The target is a thiamine-binding protein domain-containing protein from Bifidobacterium, and the sequence shown may be a single domain of it.

Target sequence: MNESKQINRNAVRQEVPTDPETGKPYINTVAAVAIAPSGVGAELSEYVSQAVAVIRDSGLPNETNAMFTNIEGDLDDVLRVVRDATMKLAEQGYRTGVTLKLDIRPGFSGQLTEKSKLVDELLAE

The binder is a nanobody (VHH), starting from: QLQLVESGGGLVQAGGSMRLSCAASRNVYYVVVGWHRQAPGKQRELVAKIYYTDIDYADSVKGRFTISRDNTKNTVYLQMNSLKVEDTAVYYCAAYKSINLKYYWGQGTQVTVSS

Backbone model:
């Protein structure tokens, strides 16, 4: 059985660029973020908008859909934006729930739009 | 599109002080912002940069220049004290966005230090 000669199944990894200004690896990260206080009832949208505004006003690429606000950037920057958005509610004394999904793709950029564009192109055939 | 506008340059005597401002069209807290300068016939060089709480200075300006920012105004400052004739240059504000590998530059402001 010759399967051992064909075992290098993960030959693809990406070069990790170094950010020339910080000296740190640039780690491209797309995050889907939902931030809301617990126990506020019908006023939920007012409080959610405060946290979303931090993400929307971060200067990083972002978009908001029915369930999440998405953001893209270096892992450290994305996590800091999420932290700052969370603090917007938590420092006012609210119990705060955060749902966070990260898709970390070293060596890539522009992922907020590229995945959607590819799917649109494939579905248009 | 991120836009940067410098102001505050001009003529000053050696030993004097001057403050430059860089107004950004949007939030620049999550990117590296720096002041660079270019003297006639020389290459543009970094003077100071700020990223969150991390601040770096060129050796030639340490102790004399201070970079700071006001996030409520999207503005980055360069306070220049104890100015020397060799500080004469056009000073540029720059922001680096690593996601698209791109520098965004202002138009520059002239600083002239007379002896």
């Amino acid at each position: 059985m010759n399967e051992s000669k064909q075992i290098n199944r993960n030959a693809v990894r990406q070069e990790v660029p170094t950010d020339p200004e910080t000296g740190k690896p640039y780690i491209n990260t797309v995050a889907a973020v939902a931030i809301a206080p617990s126990g506020v009832g019908a006023e939920l949208s007012e409080y959610v908008s405060q946290a979303v505004a931090v993400i929307r006003d971060s200067g990083l690429p972002n978009e908001t859909n029915a369930m999440f606000t998405n953001i893209e950037g270096d892992l450290d920057d994305v996590l800091r934006v999420v932290r700052d958005a969370t603090m917007k509610l938590a420092e006012q004394g609210y119990r705060t729930g955060v749902t966070l999904k990260l898709d970390i793709r070293p060596g890539f950029s522009g992922q907020l739009t590229e995945k959607s564009k590819l799917v649109d192109e494939l579905l248009a055939e | 599109q991120l836009q940067l506008v410098e102001s505050g340059g001009g003529l000053v005597q050696a030993g004097g002080s001057m403050r430059l401002s860089c107004a950004a069209s949007r939030n620049v807290y999550y990117v590296v912002v720096g002041w660079h300068r270019q003297a006639p016939g020389k290459q543009r060089e970094l003077v100071a940069k700020i990223y969150y709480t991390d601040i770096d200075y060129a050796d030639s300006v340490k102790g004399r220049f201070t970079i700071s920012r006001d996030n409520t105004k999207n503005t980055v400052y360069l306070q220049m004290n104890s100015l020397k004739v060799e500080d004469t240059a056009v000073y540029y504000c720059a922001a680096y966005k690593s996601i698209n590998l791109k520098y965004y530059w202002g138009q520059g402001t002239q600083v002239t230090v007379s002896s």

The site on the target includes a loop bearing Asp19 to Thr22, Lys24 and Tyr26, and the helical residues Val54, Asp57 and Ser58, which lead into a loop of Gly59, Leu60 and Pro61. Asp74, on a strand, and the helical residues Asp76, Asp77, Arg80, Val81 and Asp84 complete it. Numbering is sequential along each chain and follows no antibody scheme.

All structures and outcomes here are predictions from a structural model, plausible but not checked by experiment. Each mutant is made from and compared with the best design so far, called the template.

## Mutant 1: Tyr52Gly and Tyr103Arg

Looking at Tyr52Gly with Tyr103Arg, the predicted binding verdict is strongly unfavorable. In the template, Tyr52 of CDR2 hydrogen-bonds to the target's Asp77 and lies against Arg80, while Tyr103 of CDR3 hydrogen-bonds to the target's Glu21. The mutant cannot be placed reliably on the target, so its contacts are unknown and neither edit can be singled out.

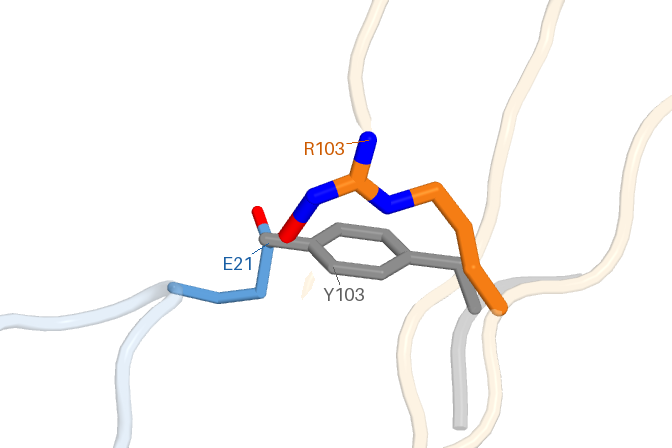
Tyr103Arg beside target Glu21, with the old side chain in gray, the new one in orange and the target in blue. The close-ups each come from a single predicted structure, whose polar contacts are dashed; the text follows the consensus of the predictions, so the two can differ.

## Mutant 2: Ile99Trp

If Ile99Trp is made, binding is expected to be better. In CDR3, Ile99 touches the target's Tyr26, Pro61 and Glu72. Tryptophan instead lies along Gly59, Leu60 and Pro61, and the binder's Tyr30 also gains contact with Leu60. The broad indole ring probably covers this nonpolar loop more fully. This mutant becomes the template.

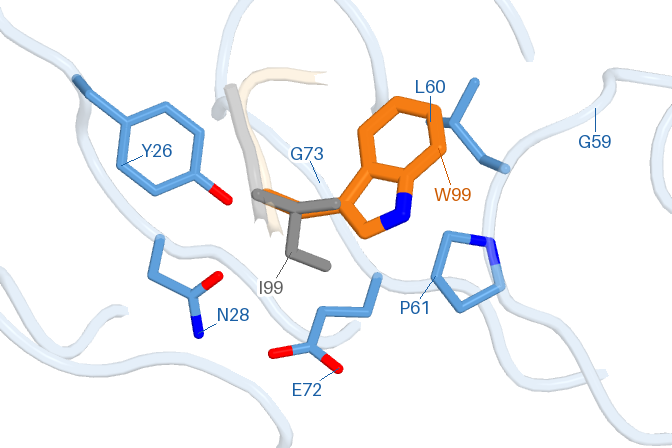
Ile99Trp with target Tyr26, Gly59, Leu60, Pro61 and Glu72.

## Mutant 3: Asn27Lys and Trp99Leu

When it comes to Asn27Lys with Trp99Leu, modelled binding gets much worse. The edits replace a CDR1 asparagine that hydrogen-bonds to the backbone of the target's Asp57, and the ring that covers the target's Gly59 to Pro61. No dependable binding arrangement emerges to show which matters more.

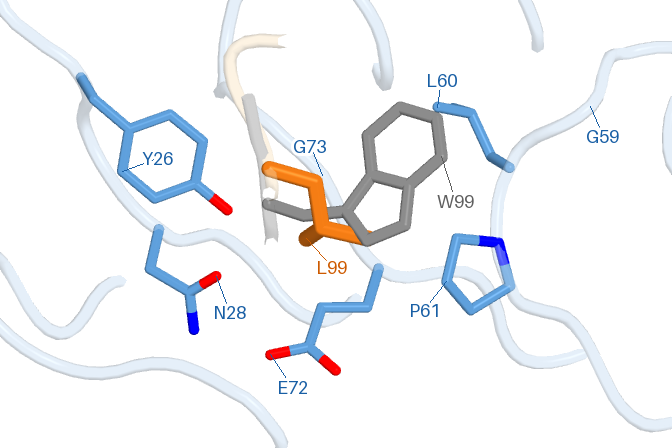
Trp99Leu with target Gly59, Leu60 and Pro61.

## Mutant 4: Ser98Glu

When Ser98Glu is introduced into the template, predicted binding is greatly weakened. Ser98 of CDR3 rests against the target's Tyr26. The mutant's placement is too uncertain to give contacts, but the target's Asp19, Asp74 and Asp77 are nearby, so repulsion of the added negative charge is a plausible cause.

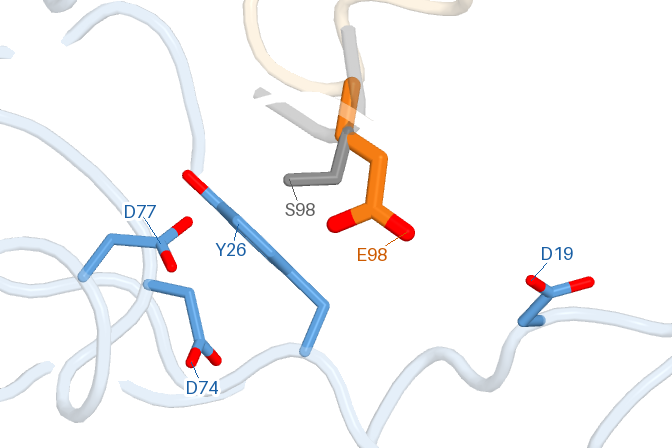
Ser98Glu with target Asp19, Tyr26, Asp74 and Asp77.

## Mutant 5: Tyr96Arg

Tyr96Arg leaves the nanobody a much weaker binder in the prediction. Tyr96 of CDR3 lies across the target's Asp19, Pro20 and Glu21. Arginine forms salt bridges with Asp19 and Glu21 but leaves Pro20. Other CDR3 residues gain contacts, while the binder's Asn27, Tyr30 and Val32 lose some. Charge pairing apparently cannot replace the fit of the ring against this loop.

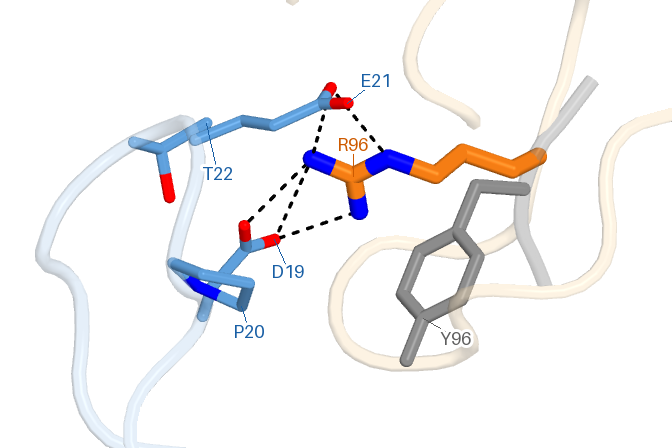
Tyr96Arg with target Asp19, Pro20, Glu21 and Thr22.

## Mutant 6: Arg26Leu and Tyr96Arg

For Arg26Leu with Tyr96Arg, the computed verdict is strongly unfavorable. The binder's Arg26, in CDR1, has no lasting contact with the target, and the mutant yields no trustworthy complex. Tyr96Arg is damaging alone, and leucine at position 26 does not rescue it.

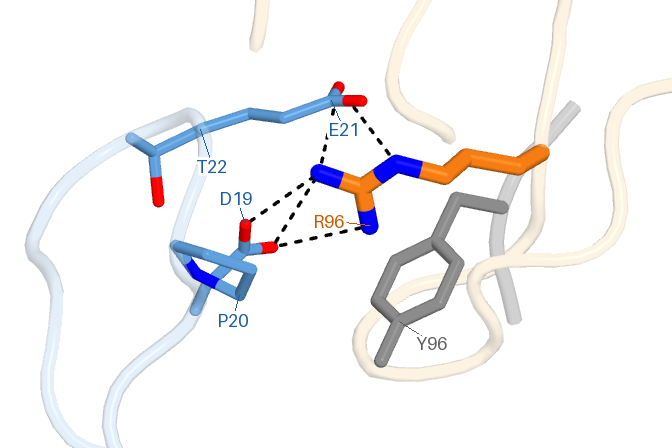
Tyr96Arg beside target residues Asp19 to Thr22.

## Mutant 7: Asn27His and Tyr96Gly

If Asn27His and Tyr96Gly are made, binding is expected to be far poorer. His27 keeps the hydrogen bond to the backbone of the target's Asp57, but Gly96 only grazes Glu21. The binder shifts, so that its Lys97 pairs with the target's Asp74 and Asp77 while its Lys49 loses the salt bridge to Glu21. Loss of the ring would fit mutant 5, though the edits are not separated here.

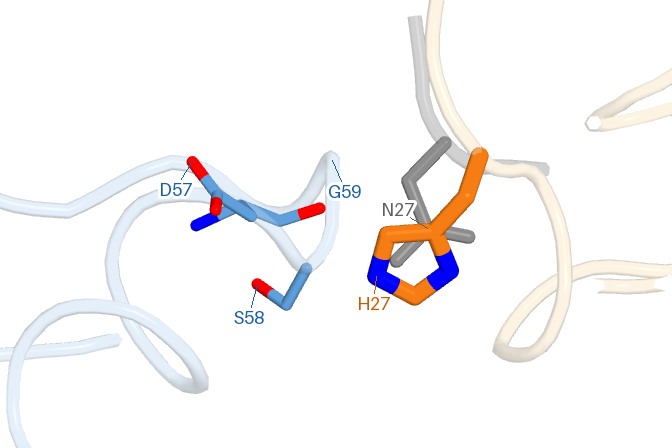
Asn27His with target Asp57, Ser58 and Gly59.

## Mutant 8: Tyr51Asn

With Tyr51Asn, predicted binding gets much worse. Tyr51 of CDR2 spans the target's Thr22 and Asp77, hydrogen-bonding to the latter. Asparagine hardly reaches Thr22 and seems too short to bridge the gap. New links from the binder's Asp54 and Tyr96 to the target's Lys24 and Asp19, respectively, do not compensate.

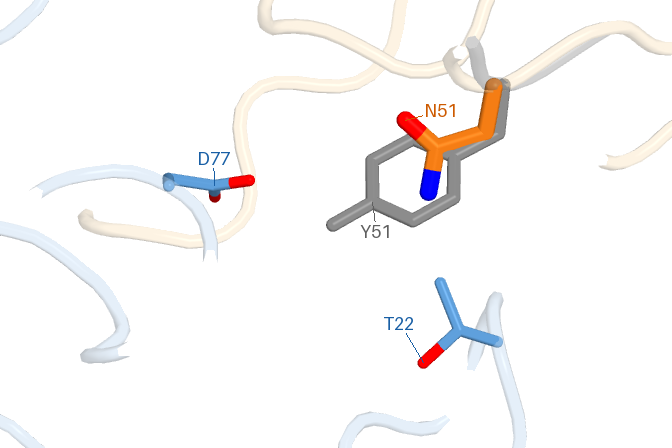
Tyr51Asn with target Thr22 and Asp77.

## Mutant 9: Lys49Tyr and Trp99Thr

When Lys49Tyr and Trp99Thr enter the template, modelled binding is greatly weakened. Lys49 of CDR2 holds the target's Glu21 by a salt bridge and a hydrogen bond to its backbone, whereas tyrosine sits against Thr22 and Lys24. The binder's small Thr99 merely brushes the surface around the target's Pro61. Lost charge pairing and lost nonpolar cover may both contribute.

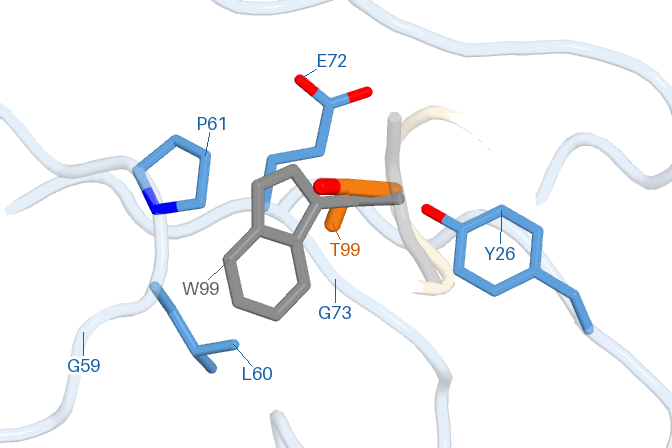
Trp99Thr with target Tyr26, Gly59, Leu60, Pro61 and Glu72.

## Mutant 10: Val31Met and Ser98Lys

Val31Met with Ser98Lys makes the nanobody a stronger predicted binder. Position 31 of CDR1 has no stable target contact before or after. Lys98 keeps serine's contact with the target's Tyr26, reaches Asp19, and forms salt bridges with Asp74 and Asp77. Elsewhere some packing is lost, while the binder's Tyr29 meets the target's Arg80 and its Asp54 pairs with the target's Lys24. A positive charge plausibly suits this acidic patch, as mutant 4 also suggests, but Met31 may contribute. Both edits carry forward.

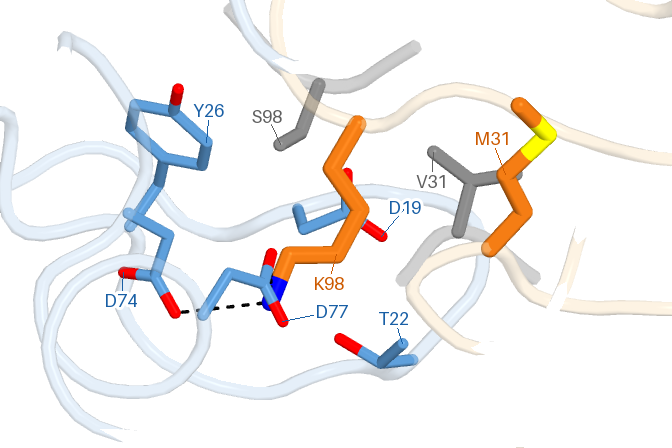
Ser98Lys and Val31Met with target Asp19, Tyr26, Asp74 and Asp77.

## Mutant 11: Thr53Glu and Lys97Gln

Looking at Thr53Glu with Lys97Gln, the predicted verdict is favorable. Thr53 of CDR2 has no lasting contact, whereas glutamate forms a salt bridge with the target's Arg80. Lys97 of CDR3 only skims the target's Gly59, whereas glutamine hydrogen-bonds to its backbone, although the binder's Trp99 stops packing there. Either new interaction could explain the gain, and both edits join the template.

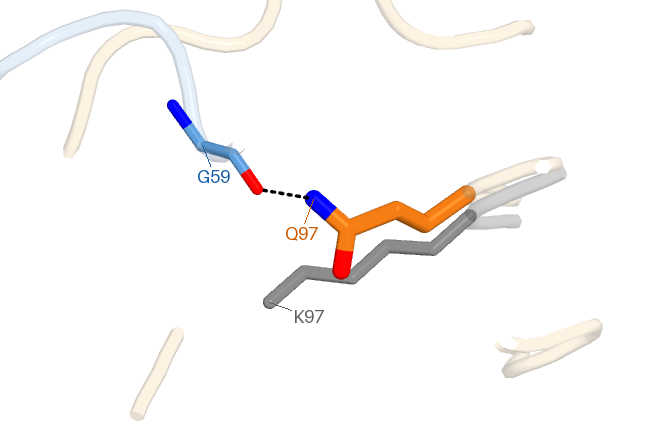
Lys97Gln with target Gly59.

## Mutant 12: Tyr30Asn and Tyr52Trp

If Tyr30Asn and Tyr52Trp are made, binding is expected to be far poorer. Tyr30 of CDR1 nestles among the target's Ser58, Arg80 and Val81 and hydrogen-bonds to Asp84. Asparagine instead bonds to the Ser58 backbone and touches Asp77. Trp52 keeps tyrosine's contacts, though the binder's Tyr29 loses its hydrogen bond to Arg80. The contacts point toward position 30 without proving it responsible.

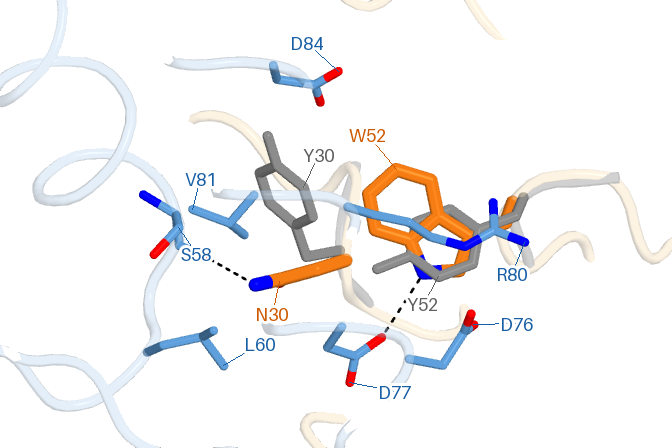
Tyr30Asn and Tyr52Trp with target Ser58, Asp77, Arg80, Val81 and Asp84.

## Mutant 13: Tyr30Asp

When it comes to Tyr30Asp, computed binding gets much worse. Aspartate gives up tyrosine's packing and its hydrogen bond to the target's Asp84, and lies against Leu60 and Asp77 instead. Repulsion from Asp77 probably adds to the cost of removing a ring from between the helices.

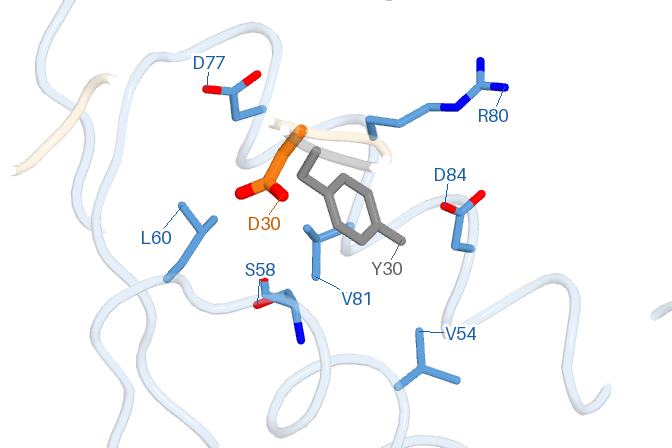
Tyr30Asp with target Ser58, Leu60, Asp77, Arg80, Val81 and Asp84.

## Mutant 14: Lys49Asn and Lys98Tyr

When Lys49Asn and Lys98Tyr are introduced, predicted binding is greatly weakened. Asn49 scarcely reaches the target's Glu21, lysine's former partner. Tyr98 hydrogen-bonds to the target's Asp19 and touches Lys24, Tyr26 and Asp74, but the salt bridges to Asp74 and Asp77 are gone. Each edit removes a positive charge facing acidic residues, which the new contacts apparently cannot offset.

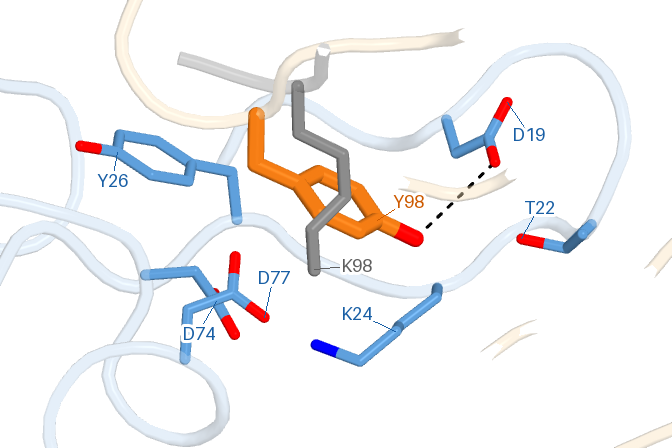
Lys98Tyr with target Asp19, Lys24, Tyr26, Asp74 and Asp77.

## Mutant 15: Tyr103Arg

Tyr103Arg leaves the nanobody about as good a binder in the prediction. Tyrosine's hydrogen bond and packing with the target's Glu21 give way to a salt bridge, while the binder's Lys49 loses its own salt bridge there. This looks like an even trade, and the template keeps Tyr103. The result also casts suspicion on Tyr52Gly in mutant 1, though that template was different.

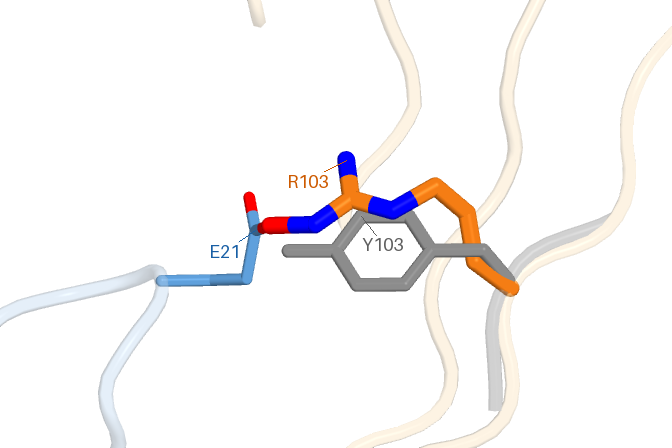
Tyr103Arg with target Glu21.

## Mutant 16: Tyr51Thr and Tyr52Arg

For Tyr51Thr with Tyr52Arg, the modelled verdict is unfavorable. Both tyrosines hydrogen-bond to the target's Asp77. Thr51 falls out of contact, while Arg52 pairs with Asp77 and bonds to the target's Asp76 backbone, but brings its charge close to Arg80. The binder's Glu53 also loses its salt bridge to Arg80. These mixed target charges may suit a neutral ring better, although losing Tyr51 could itself explain the decline.

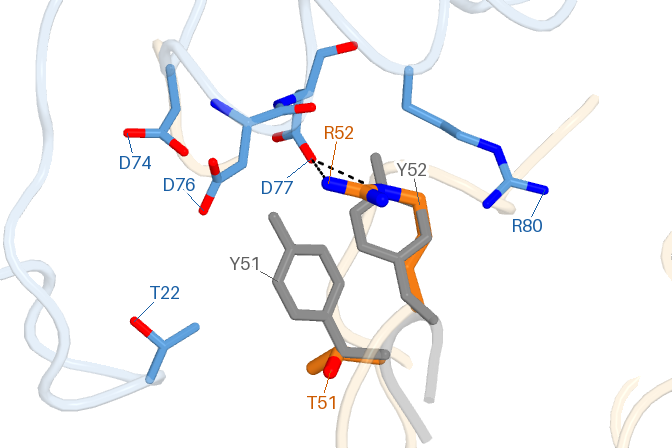
Tyr51Thr and Tyr52Arg with target Thr22, Asp76, Asp77 and Arg80.

## Mutant 17: Gln97Ser

If Gln97Ser is made, binding is expected to be poorer. Serine loses glutamine's hydrogen bond to the backbone of the target's Gly59. The binder's Trp99 also loses its own hydrogen bond to that backbone and its contact with Leu60. The longer glutamine therefore seems both to reach the loop and to help seat the tryptophan.

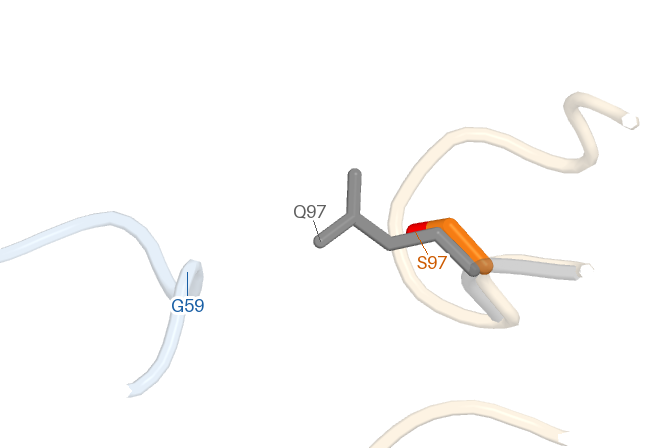
Gln97Ser with target Gly59.

## Mutant 18: Tyr52Gly and Trp99Val

With Tyr52Gly and Trp99Val, predicted binding gets much worse. Gly52 loses the hydrogen bond to the target's Asp77 and hardly meets Arg80, which also loses its bonds to the binder's Tyr29 and Glu53. Val99 touches the target's Pro61, Glu72 and Gly73, leaving Gly59 and Leu60. Removing either ring could be costly, and their shares cannot be separated.

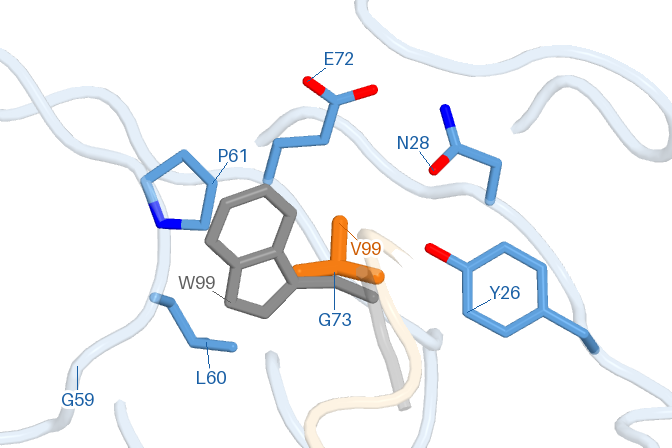
Trp99Val with target Gly59, Leu60, Pro61, Glu72 and Gly73.

## Mutant 19: Tyr30Arg and Asp54Thr

When Tyr30Arg and Asp54Thr are introduced, computed binding is greatly weakened. Arg30 stays against the target's Ser58 and Val81 and forms a salt bridge with Asp84, but no longer touches Arg80. In CDR2, Thr54 gives up aspartate's salt bridge to the target's Lys24. The binder's Tyr29, Val32 and Gln97 also lose contacts, and together these losses seem to outweigh the new charge pair.

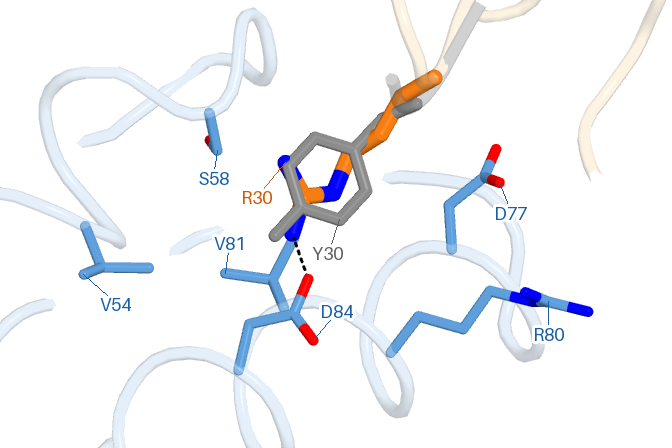
Tyr30Arg with target Ser58, Arg80, Val81 and Asp84.

## What the target wants

The best design is mutant 11, which carries Val31Met, Thr53Glu, Lys97Gln, Ser98Lys and Ile99Trp and is predicted to bind far better than the starting nanobody.

Final sequence: QLQLVESGGGLVQAGGSMRLSCAASRNVYYMVVGWHRQAPGKQRELVAKIYYEDIDYADSVKGRFTISRDNTKNTVYLQMNSLKVEDTAVYYCAAYQKWNLKYYWGQGTQVTVSS

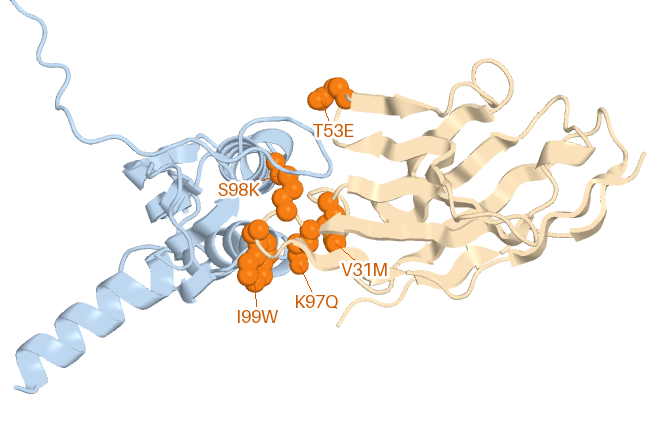
The final complex, with the target in pale blue, the binder in pale orange and the side chains that differ from the start as orange spheres.

The predictions favor aromatic side chains at the heart of the interface. These are tyrosine at binder position 30 between the target's helices, at 51 spanning Thr22 and Asp77, and at 96 on the loop around Glu21, with tryptophan at 99 over Leu60 and Pro61. A ring at 52 against the target's Arg80 also appears useful, though that evidence comes only from combined edits.

Around the rings, the favored design matches local charge. The binder's Lys98 faces the target's Asp74 and Asp77 and its Lys49 faces Glu21, while its Glu53 and Asp54 face the target's Arg80 and Lys24, although no mutant isolates these pairings. At binder position 97, glutamine reaches the target's backbone and is preferred to serine. Position 103 accepts tyrosine or arginine.

The predictions argue against acidic side chains at binder positions 30 and 98, against shrinking the interface rings, and against trading Tyr96 for salt bridges. On this largely acidic site, they favor positive charge where it reaches a partner and leaves the aromatic contacts in place.